Biochemist: The target is a ribonuclease P protein component: MAQFQRLKRRADFGRVFRFGRTVGDRYMVLFILSNDGVASRIGFTTQRSAGSAVKRNRIRRRLRALFSLFAENVTPCGDLIILGKKPVLTEDWDRLVHSLHKLLVRAGCLKKQL

The starting nanobody, numbered sequentially, is: QVQLVESGGALVQPGGSLRLSCAASGFISEILIERWYRQAPGKEREWVAGIVKLIDYISYEDSVKGRFTISRDDARNTVYLQMNSLKPEDTAVYYCAKLMFPGGDDLYDYWGQGTQVTVSS

Predicted structure:
Amino acid sequence: MAQFQRLKRRADFGRVFRFGRTVGDRYMVLFILSNDGVASRIGFTTQRSAGSAVKRNRIRRRLRALFSLFAENVTPCGDLIILGKKPVLTEDWDRLVHSLHKLLVRAGCLKKQL
Amino acid sequence: QVQLVESGGALVQPGGSLRLSCAASGFISEILIERWYRQAPGKEREWVAGIVKLIDYISYEDSVKGRFTISRDDARNTVYLQMNSLKPEDTAVYYCAKLMFPGGDDLYDYWGQGTQVTVSS
Repeated sequence: MAQFQRLKRRADFGRVFRFGRTVGDRYMVLFILSNDGVASRIGFTTQRSAGSAVKRNRIRRRLRALFSLFAENVTPCGDLIILGKKPVLTEDWDRLVHSLHKLLVRAGCLKKQL
Repeated sequence: QVQLVESGGALVQPGGSLRLSCAASGFISEILIERWYRQAPGKEREWVAGIVKLIDYISYEDSVKGRFTISRDDARNTVYLQMNSLKPEDTAVYYCAKLMFPGGDDLYDYWGQGTQVTVSS
């Protein structure tokens, strides 16, 4: 089974923001920093201008739920941060699922279905 | 068609200062990330400084902290690198890179062609 640990330390987020490669669209930006594929860690954040703390927490909850749909199919790709933009707050669920799927494939973090 | 153009590179003496500029031209709907890199002769390109605009995060490589300052002019889609207290080891070609929407739904990475900075007595 795929195992993901949570990124928790601010220094770890900082390293990923500084050195990580990126893919993104209007809904979200993925930051990926390779760590030789031993273990994957996942972090969630939001754009600063997304609104109140309540709105930003809701975006984070939606991002966690979205990622959980893919977690078993995500290949080891190192440290992954998903940054949610304001439209994640209200956008249709199926559109967000399509967005994350596309971005994970583009990032090389999701296997194509055989 | 989006293009990035660096400028401001020059020959300076140790202890001197330079300000690099990187302007983006063409249609751009949103710039999300801006970074400066440098590559000295015979060495790998290294990250120098960056801005992640979505979270107001600015960071620097350790050897340039306190000497270099990254900033931007939103109206002109231009990012700057103010370089003070220059040392011979800062000699390199400096590149800017921007992650941005040129229009449409997807982000792209764009790179400039580089500007030469030479620090020598």

Structural biologist: All structures and outcomes here are computed predictions, untested by experiment.

Biochemist: Do the nanobody mutations p.Leu54His, p.Phe101Asp and p.Asp105Gly improve binding, or are they a liability?

Structural biologist: They're a large predicted liability, and no reliable complex emerges. In the parent sequence, CDR2's Leu54 rests against target Gln47, Leu83 and Lys85, while CDR3's Phe101 and Asp105 engage target Arg26. Losing hydrophobic packing and Asp105's salt bridge together may be too much.

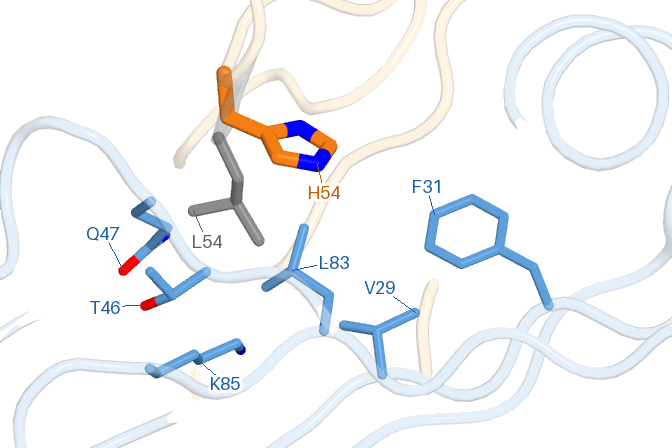
p.Leu54His is shown near target Gln47, Leu83 and Lys85, with the old side chain gray, the new orange and the target blue. Here and below, any dashes link polar atoms that lie close in one sampled model; a bond that most other predictions lack is treated as absent in the text.

Biochemist: Before I order p.Ile55Leu, p.Tyr57Thr and p.Ser59Thr, do they hurt binding?

Structural biologist: Yes, predicted binding suffers badly, with no dependable pose. In CDR2, Ile55 and Tyr57 originally cover target Phe17, and Ser59 meets target Arg18. A reshaped aliphatic side chain and a missing ring probably fit that phenylalanine poorly.

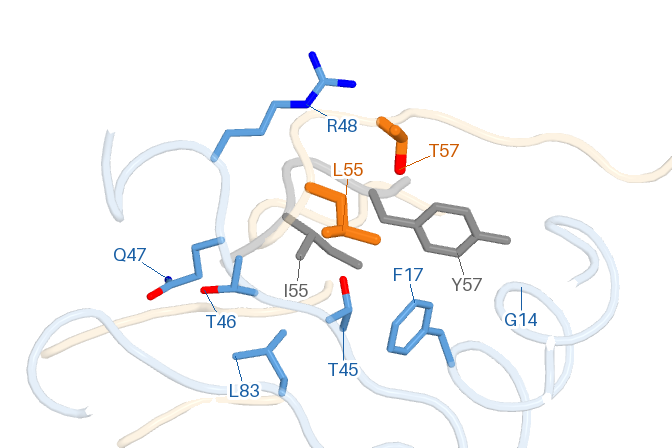
p.Ile55Leu and p.Tyr57Thr are shown with target Phe17, Arg48 and Leu83.

Biochemist: Can p.Ile58Lys with p.Gly104Glu be regarded as beneficial?

Structural biologist: No, the pair is predicted to be detrimental. The nanobody's placement becomes uncertain, yet neither original residue steadily touches the target, so contacts don't explain it.

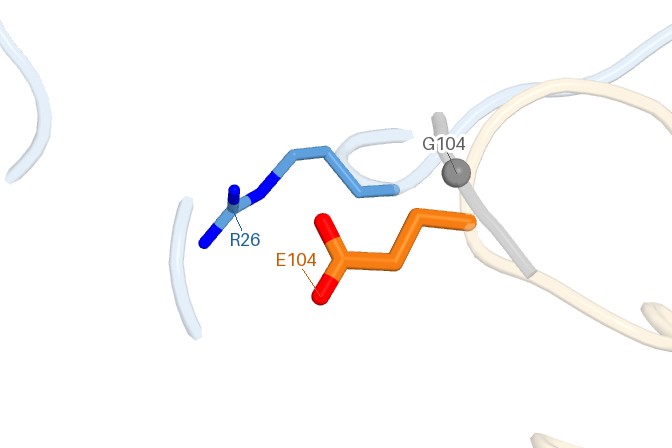
p.Gly104Glu is shown beside target Arg26.

Biochemist: Do p.Tyr57Phe, p.Pro102Val and p.Gly104Glu improve binding, or weaken it?

Structural biologist: They improve predicted binding, and this design becomes the parent sequence. Where Tyr57 meets target Phe17, Phe57 also reaches Gly14 and Arg18, perhaps because the ring settles against that helix better without its hydroxyl. Val102 makes no steady contact, and Glu104 grazes target Arg26. Binder Asp56 gains a salt bridge to target Arg48, while Ile55 loses its hydrogen bond there and Leu54 leaves target Lys85. No single mutation can take the credit.

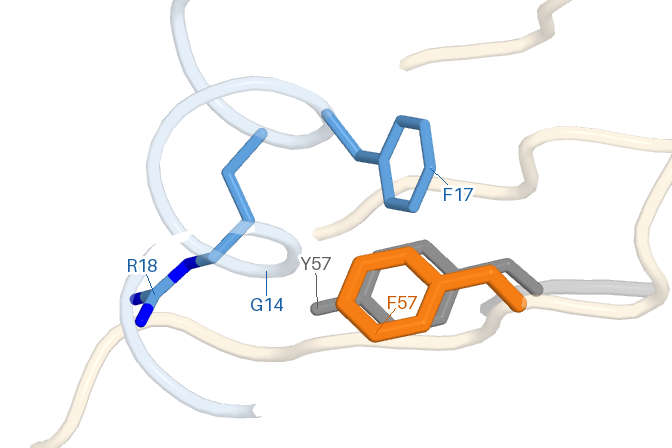
p.Tyr57Phe is shown with target Gly14, Phe17 and Arg18.

Biochemist: Before I order p.Ile33Asn and p.Leu54Tyr, do they hurt binding?

Structural biologist: Yes, modelled binding suffers severely, leaving no trustworthy pose. CDR1's Ile33 normally lies against target Phe31, and Leu54 against target Gln47 and Leu83. Asparagine may be too polar for its spot, and tyrosine too bulky.

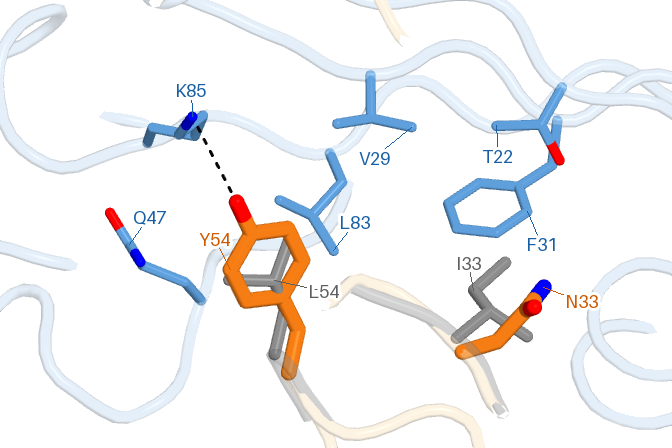
p.Ile33Asn and p.Leu54Tyr are shown with target Phe31, Gln47 and Leu83.

Biochemist: Can p.Arg35Tyr with p.Asp56Lys be considered beneficial?

Structural biologist: No, it's predicted to be highly detrimental, and the complex is unresolved. The parent's Arg35, in CDR1, hydrogen-bonds to the backbone of target Phe17 and Arg18, which tyrosine may not manage. Lys56 also turns the attraction to target Arg48 into likely repulsion.

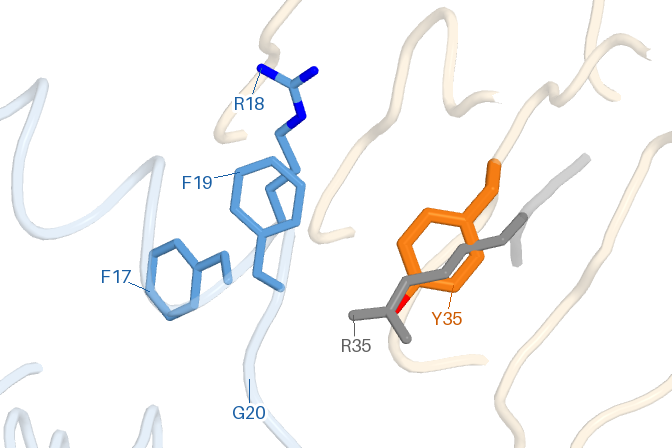
p.Arg35Tyr is shown with target Phe17, Arg18, Phe19 and Gly20.

Biochemist: Are p.Arg35Pro, p.Ile55Glu and p.Asp56Asn an improvement or a liability?

Structural biologist: A major predicted liability, with no convincing placement. Proline cannot donate Arg35's hydrogen bonds, glutamate brings charge to where Ile55 meets target Phe17, and asparagine cannot keep the salt bridge to target Arg48. Any of these could contribute.

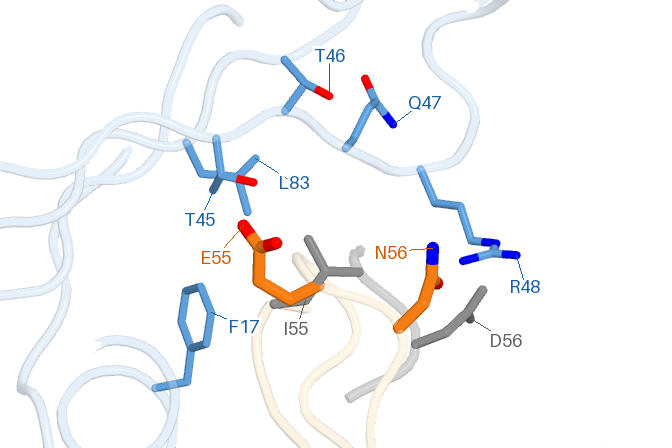
p.Ile55Glu and p.Asp56Asn are overlaid on the parent's pose near target Phe17 and Arg48.

Biochemist: If I order p.Glu34Ser with p.Val102Arg, does binding suffer?

Structural biologist: Yes, predicted binding suffers. Neither position steadily contacts the target, before or after. Binder Asp105 gains bonds to target Lys102 and Arg106, while framework Trp47 loses target Phe19, leaving no clear explanation.

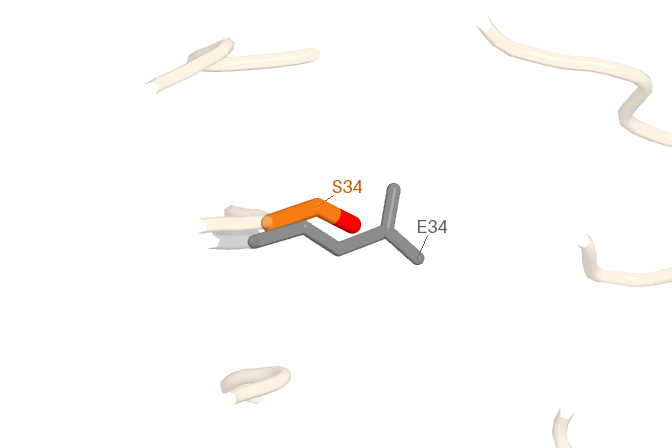
p.Glu34Ser is shown with no target residue nearby.

Biochemist: Can p.Phe101Tyr with p.Asp105Asn be regarded as beneficial?

Structural biologist: No, it's computed to be detrimental, and the pose is uncertain. Phe101 lies on target Gly24 and Asp25, while Asp105 brushes target Gly24, Arg26 and Arg106. The added hydroxyl may fit poorly, or those arginines may prefer an acidic neighbour.

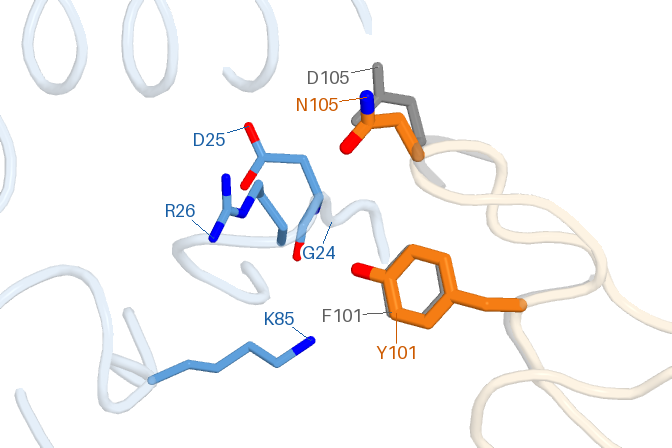
p.Phe101Tyr and p.Asp105Asn are shown with target Gly24, Asp25 and Arg26.

Biochemist: Do p.Arg35Trp and p.Phe101Trp improve binding, or are they a liability?

Structural biologist: They're a predicted liability. Trp101 keeps target Gly24 and Asp25, but Trp35 only skims target Phe17. Binder Val52 and Phe57 gain packing along that helix while Trp47 and Ser59 lose some. Arginine's missing hydrogen bonds plausibly tip the balance.

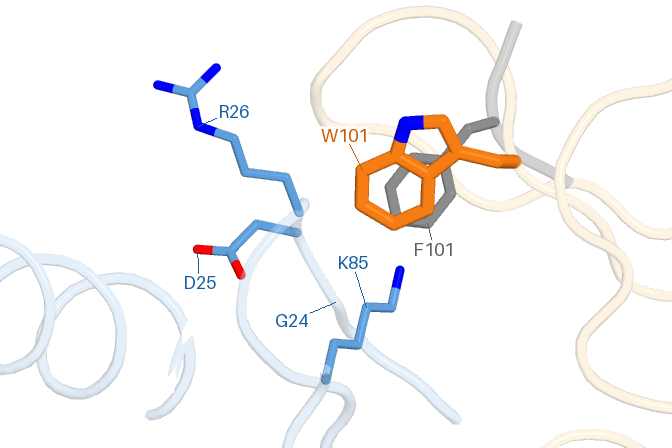
p.Phe101Trp is shown with target Gly24, Asp25, Arg26 and Lys85.

Biochemist: Before I order p.Asp56Gln, p.Leu99Asn and p.Glu104Asp, do they hurt binding?

Structural biologist: No, they're predicted to be essentially neutral, so the parent sequence stays. Gln56 leans on target Arg48 without the salt bridge, Asn99 swaps packing for a hydrogen bond at target Thr22, and Asp104 loses the glancing contact with target Arg26. The bridge may be dispensable, or its loss offset.

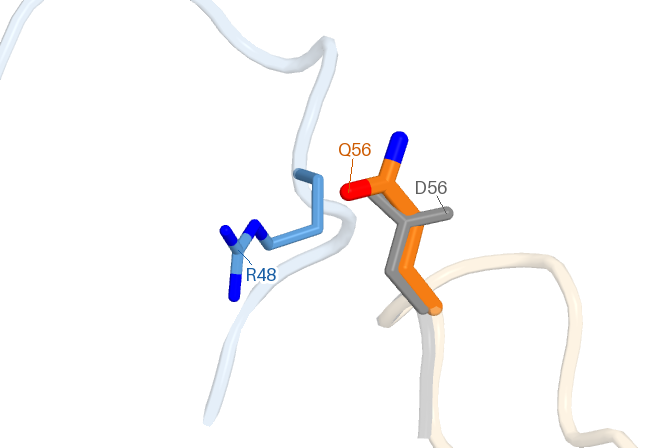
p.Asp56Gln is shown beside target Arg48.

Biochemist: Can p.Glu30Tyr, p.Arg35Lys and p.Leu99Ile be considered beneficial?

Structural biologist: No, they're modelled as detrimental. Tyr30 forfeits CDR1's salt bridge to target Lys85, Lys35 bonds to target Arg18's backbone but not Phe17's, and Ile99 hardly reaches target Thr22. These losses, plus Ile33's packing, apparently outweigh new contacts from binder Leu32 and Leu54.

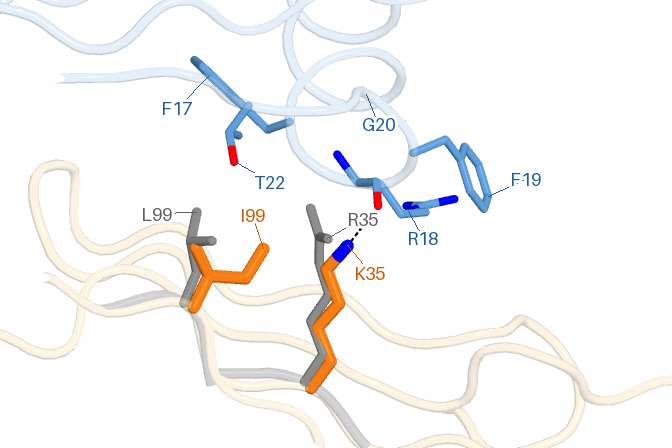
p.Arg35Lys and p.Leu99Ile are shown with target Phe17, Arg18 and Thr22.

Biochemist: Do p.Ser29Phe and p.Asp106Thr improve binding, or weaken it?

Structural biologist: Neither; predicted binding is about the same, and they aren't kept. Both positions lack steady target contacts before and after, though binder Ile33 slips off target Phe31.

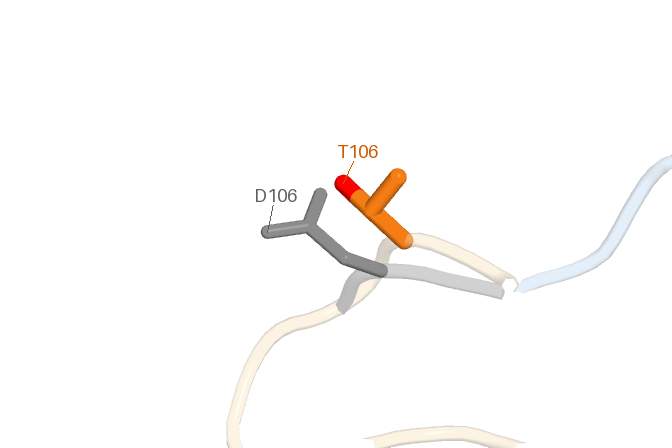
p.Asp106Thr is shown with no target residue nearby.

Biochemist: Before I order p.Ile58Lys with p.Asp106Thr, do they hurt binding?

Structural biologist: No, they help predicted binding greatly, and this design becomes the parent sequence. Unlike Ile58, Lys58 hydrogen-bonds through its backbone to target Arg10; Thr106 still has no steady partner. Binder Leu32, Val52 and Leu54 gain packing against target Val29, Phe17 and Lys85 respectively, while Ile33, Trp47 and Ser59 lose contacts, suggesting the interface resettles. Neither mutation brings a gain in its earlier pairing, so context seems to matter.

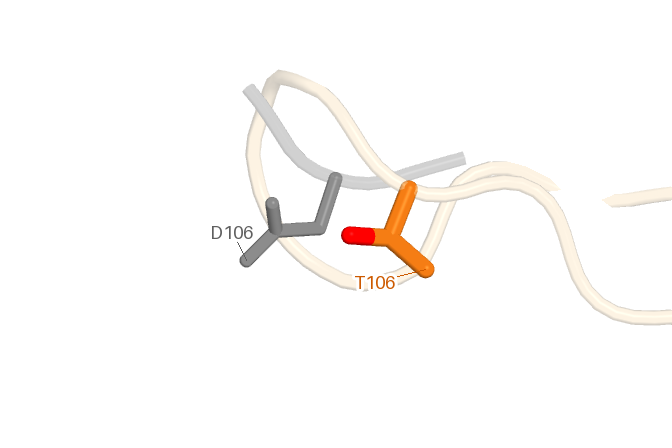
p.Asp106Thr is shown without any target residue in range.

Biochemist: Can p.Ser29Leu with p.Glu34Ser be regarded as beneficial?

Structural biologist: No, it's predicted to be strongly detrimental. Neither position holds the target before or after, so the effect looks indirect: binder Arg35 and Val52 lose target Phe17, Val52 shifts to target Phe31, and Ile55 loses target Thr45.

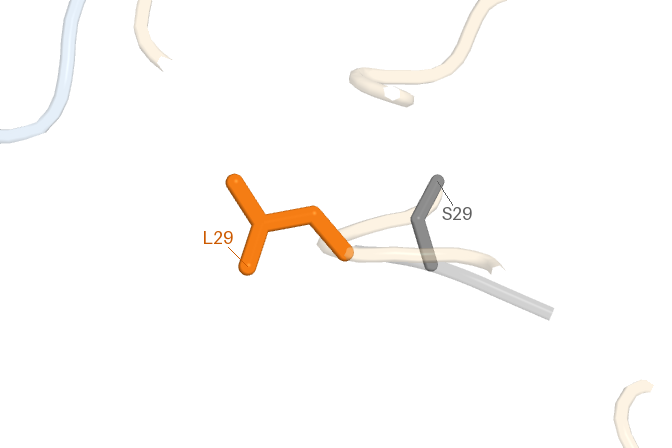
p.Ser29Leu is shown with no target residue nearby.

Biochemist: Is p.Glu34Ser with p.Val102Ile an improvement or a liability?

Structural biologist: A predicted liability, which the unchanged contacts don't explain. Every design containing p.Glu34Ser fares worse, so Glu34 may support the nanobody's own structure, although that mutation never appears alone.

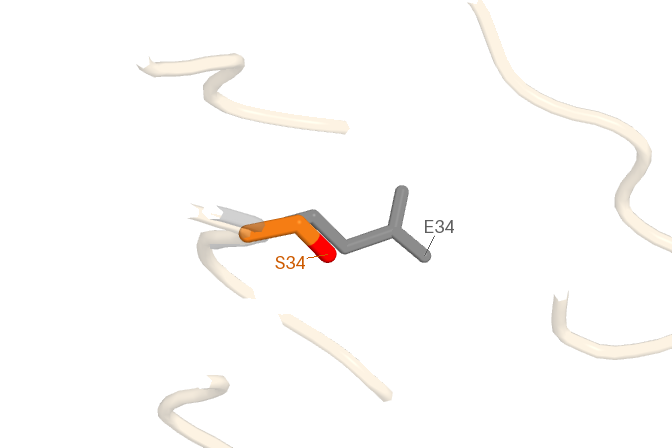
p.Glu34Ser is shown without any target residue in range.

Biochemist: If I order p.Leu54Tyr, p.Lys58Trp and p.Glu104Arg, does binding suffer?

Structural biologist: Yes, predicted binding drops sharply, with no credible pose. Tyrosine may again crowd Leu54's niche by target Leu83, tryptophan could disturb the backbone bond to target Arg10, and Arg104 might repel target Arg26.

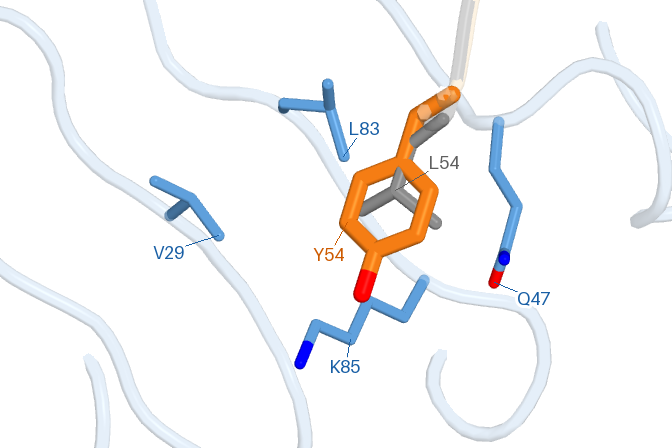
p.Leu54Tyr is shown with target Val29, Gln47, Leu83 and Lys85.

Biochemist: Can p.Arg35Lys, p.Ile55Gly and p.Phe101Arg be considered beneficial?

Structural biologist: No, they're computed to be very detrimental, and no arrangement is reliable. Lysine may miss Arg35's bond to target Phe17, and glycine removes the side chain nestled among target Phe17, Thr45 and Leu83. Arginine puts positive charge where Phe101 meets target Lys85, probably unfavorably.

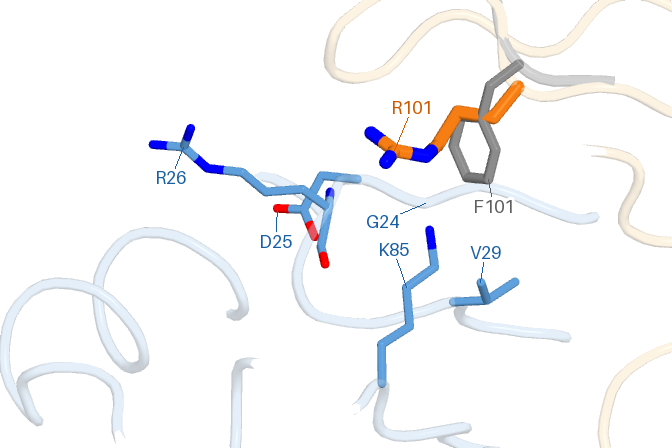
p.Phe101Arg is overlaid on the parent's pose near target Asp25, Arg26 and Lys85.

Biochemist: Which design is best overall?

Structural biologist: The one carrying p.Tyr57Phe, p.Ile58Lys, p.Pro102Val, p.Gly104Glu and p.Asp106Thr, predicted to bind far better than the start through a confidently modelled interface: QVQLVESGGALVQPGGSLRLSCAASGFISEILIERWYRQAPGKEREWVAGIVKLIDFKSYEDSVKGRFTISRDDARNTVYLQMNSLKPEDTAVYYCAKLMFVGEDTLYDYWGQGTQVTVSS

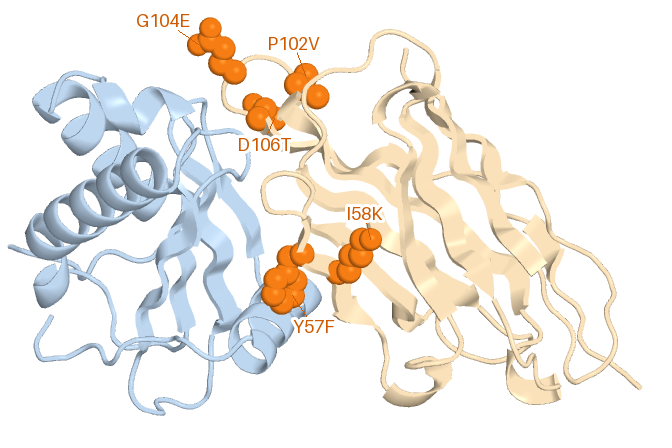
The final complex shows the target in pale blue, the nanobody in pale orange and its mutated side chains as orange spheres.

Biochemist: What does this target want from a binder?

Structural biologist: The predictions favor a hydrophobic CDR2: Val52, Ile55 and Phe57 around target Phe17, and Leu54 against target Leu83, with its backbone bonded to target Arg48. They also favor Phe101 over target Gly24 and Asp25, Leu99 and Leu107 on target Thr22, Arg35 donating to the target backbone, and acidic Glu30 and Asp105 facing target Lys85 and Lys102. Lys58 with Thr106 suits this background, and positions 56 and 99 appear to tolerate amides.

Because the mutations come in groups, these individual preferences are inferences. The predictions argue against replacing binder Glu34 or Arg35, putting rings at 54, stripping or charging the side chain at 55, and adding charge at 101.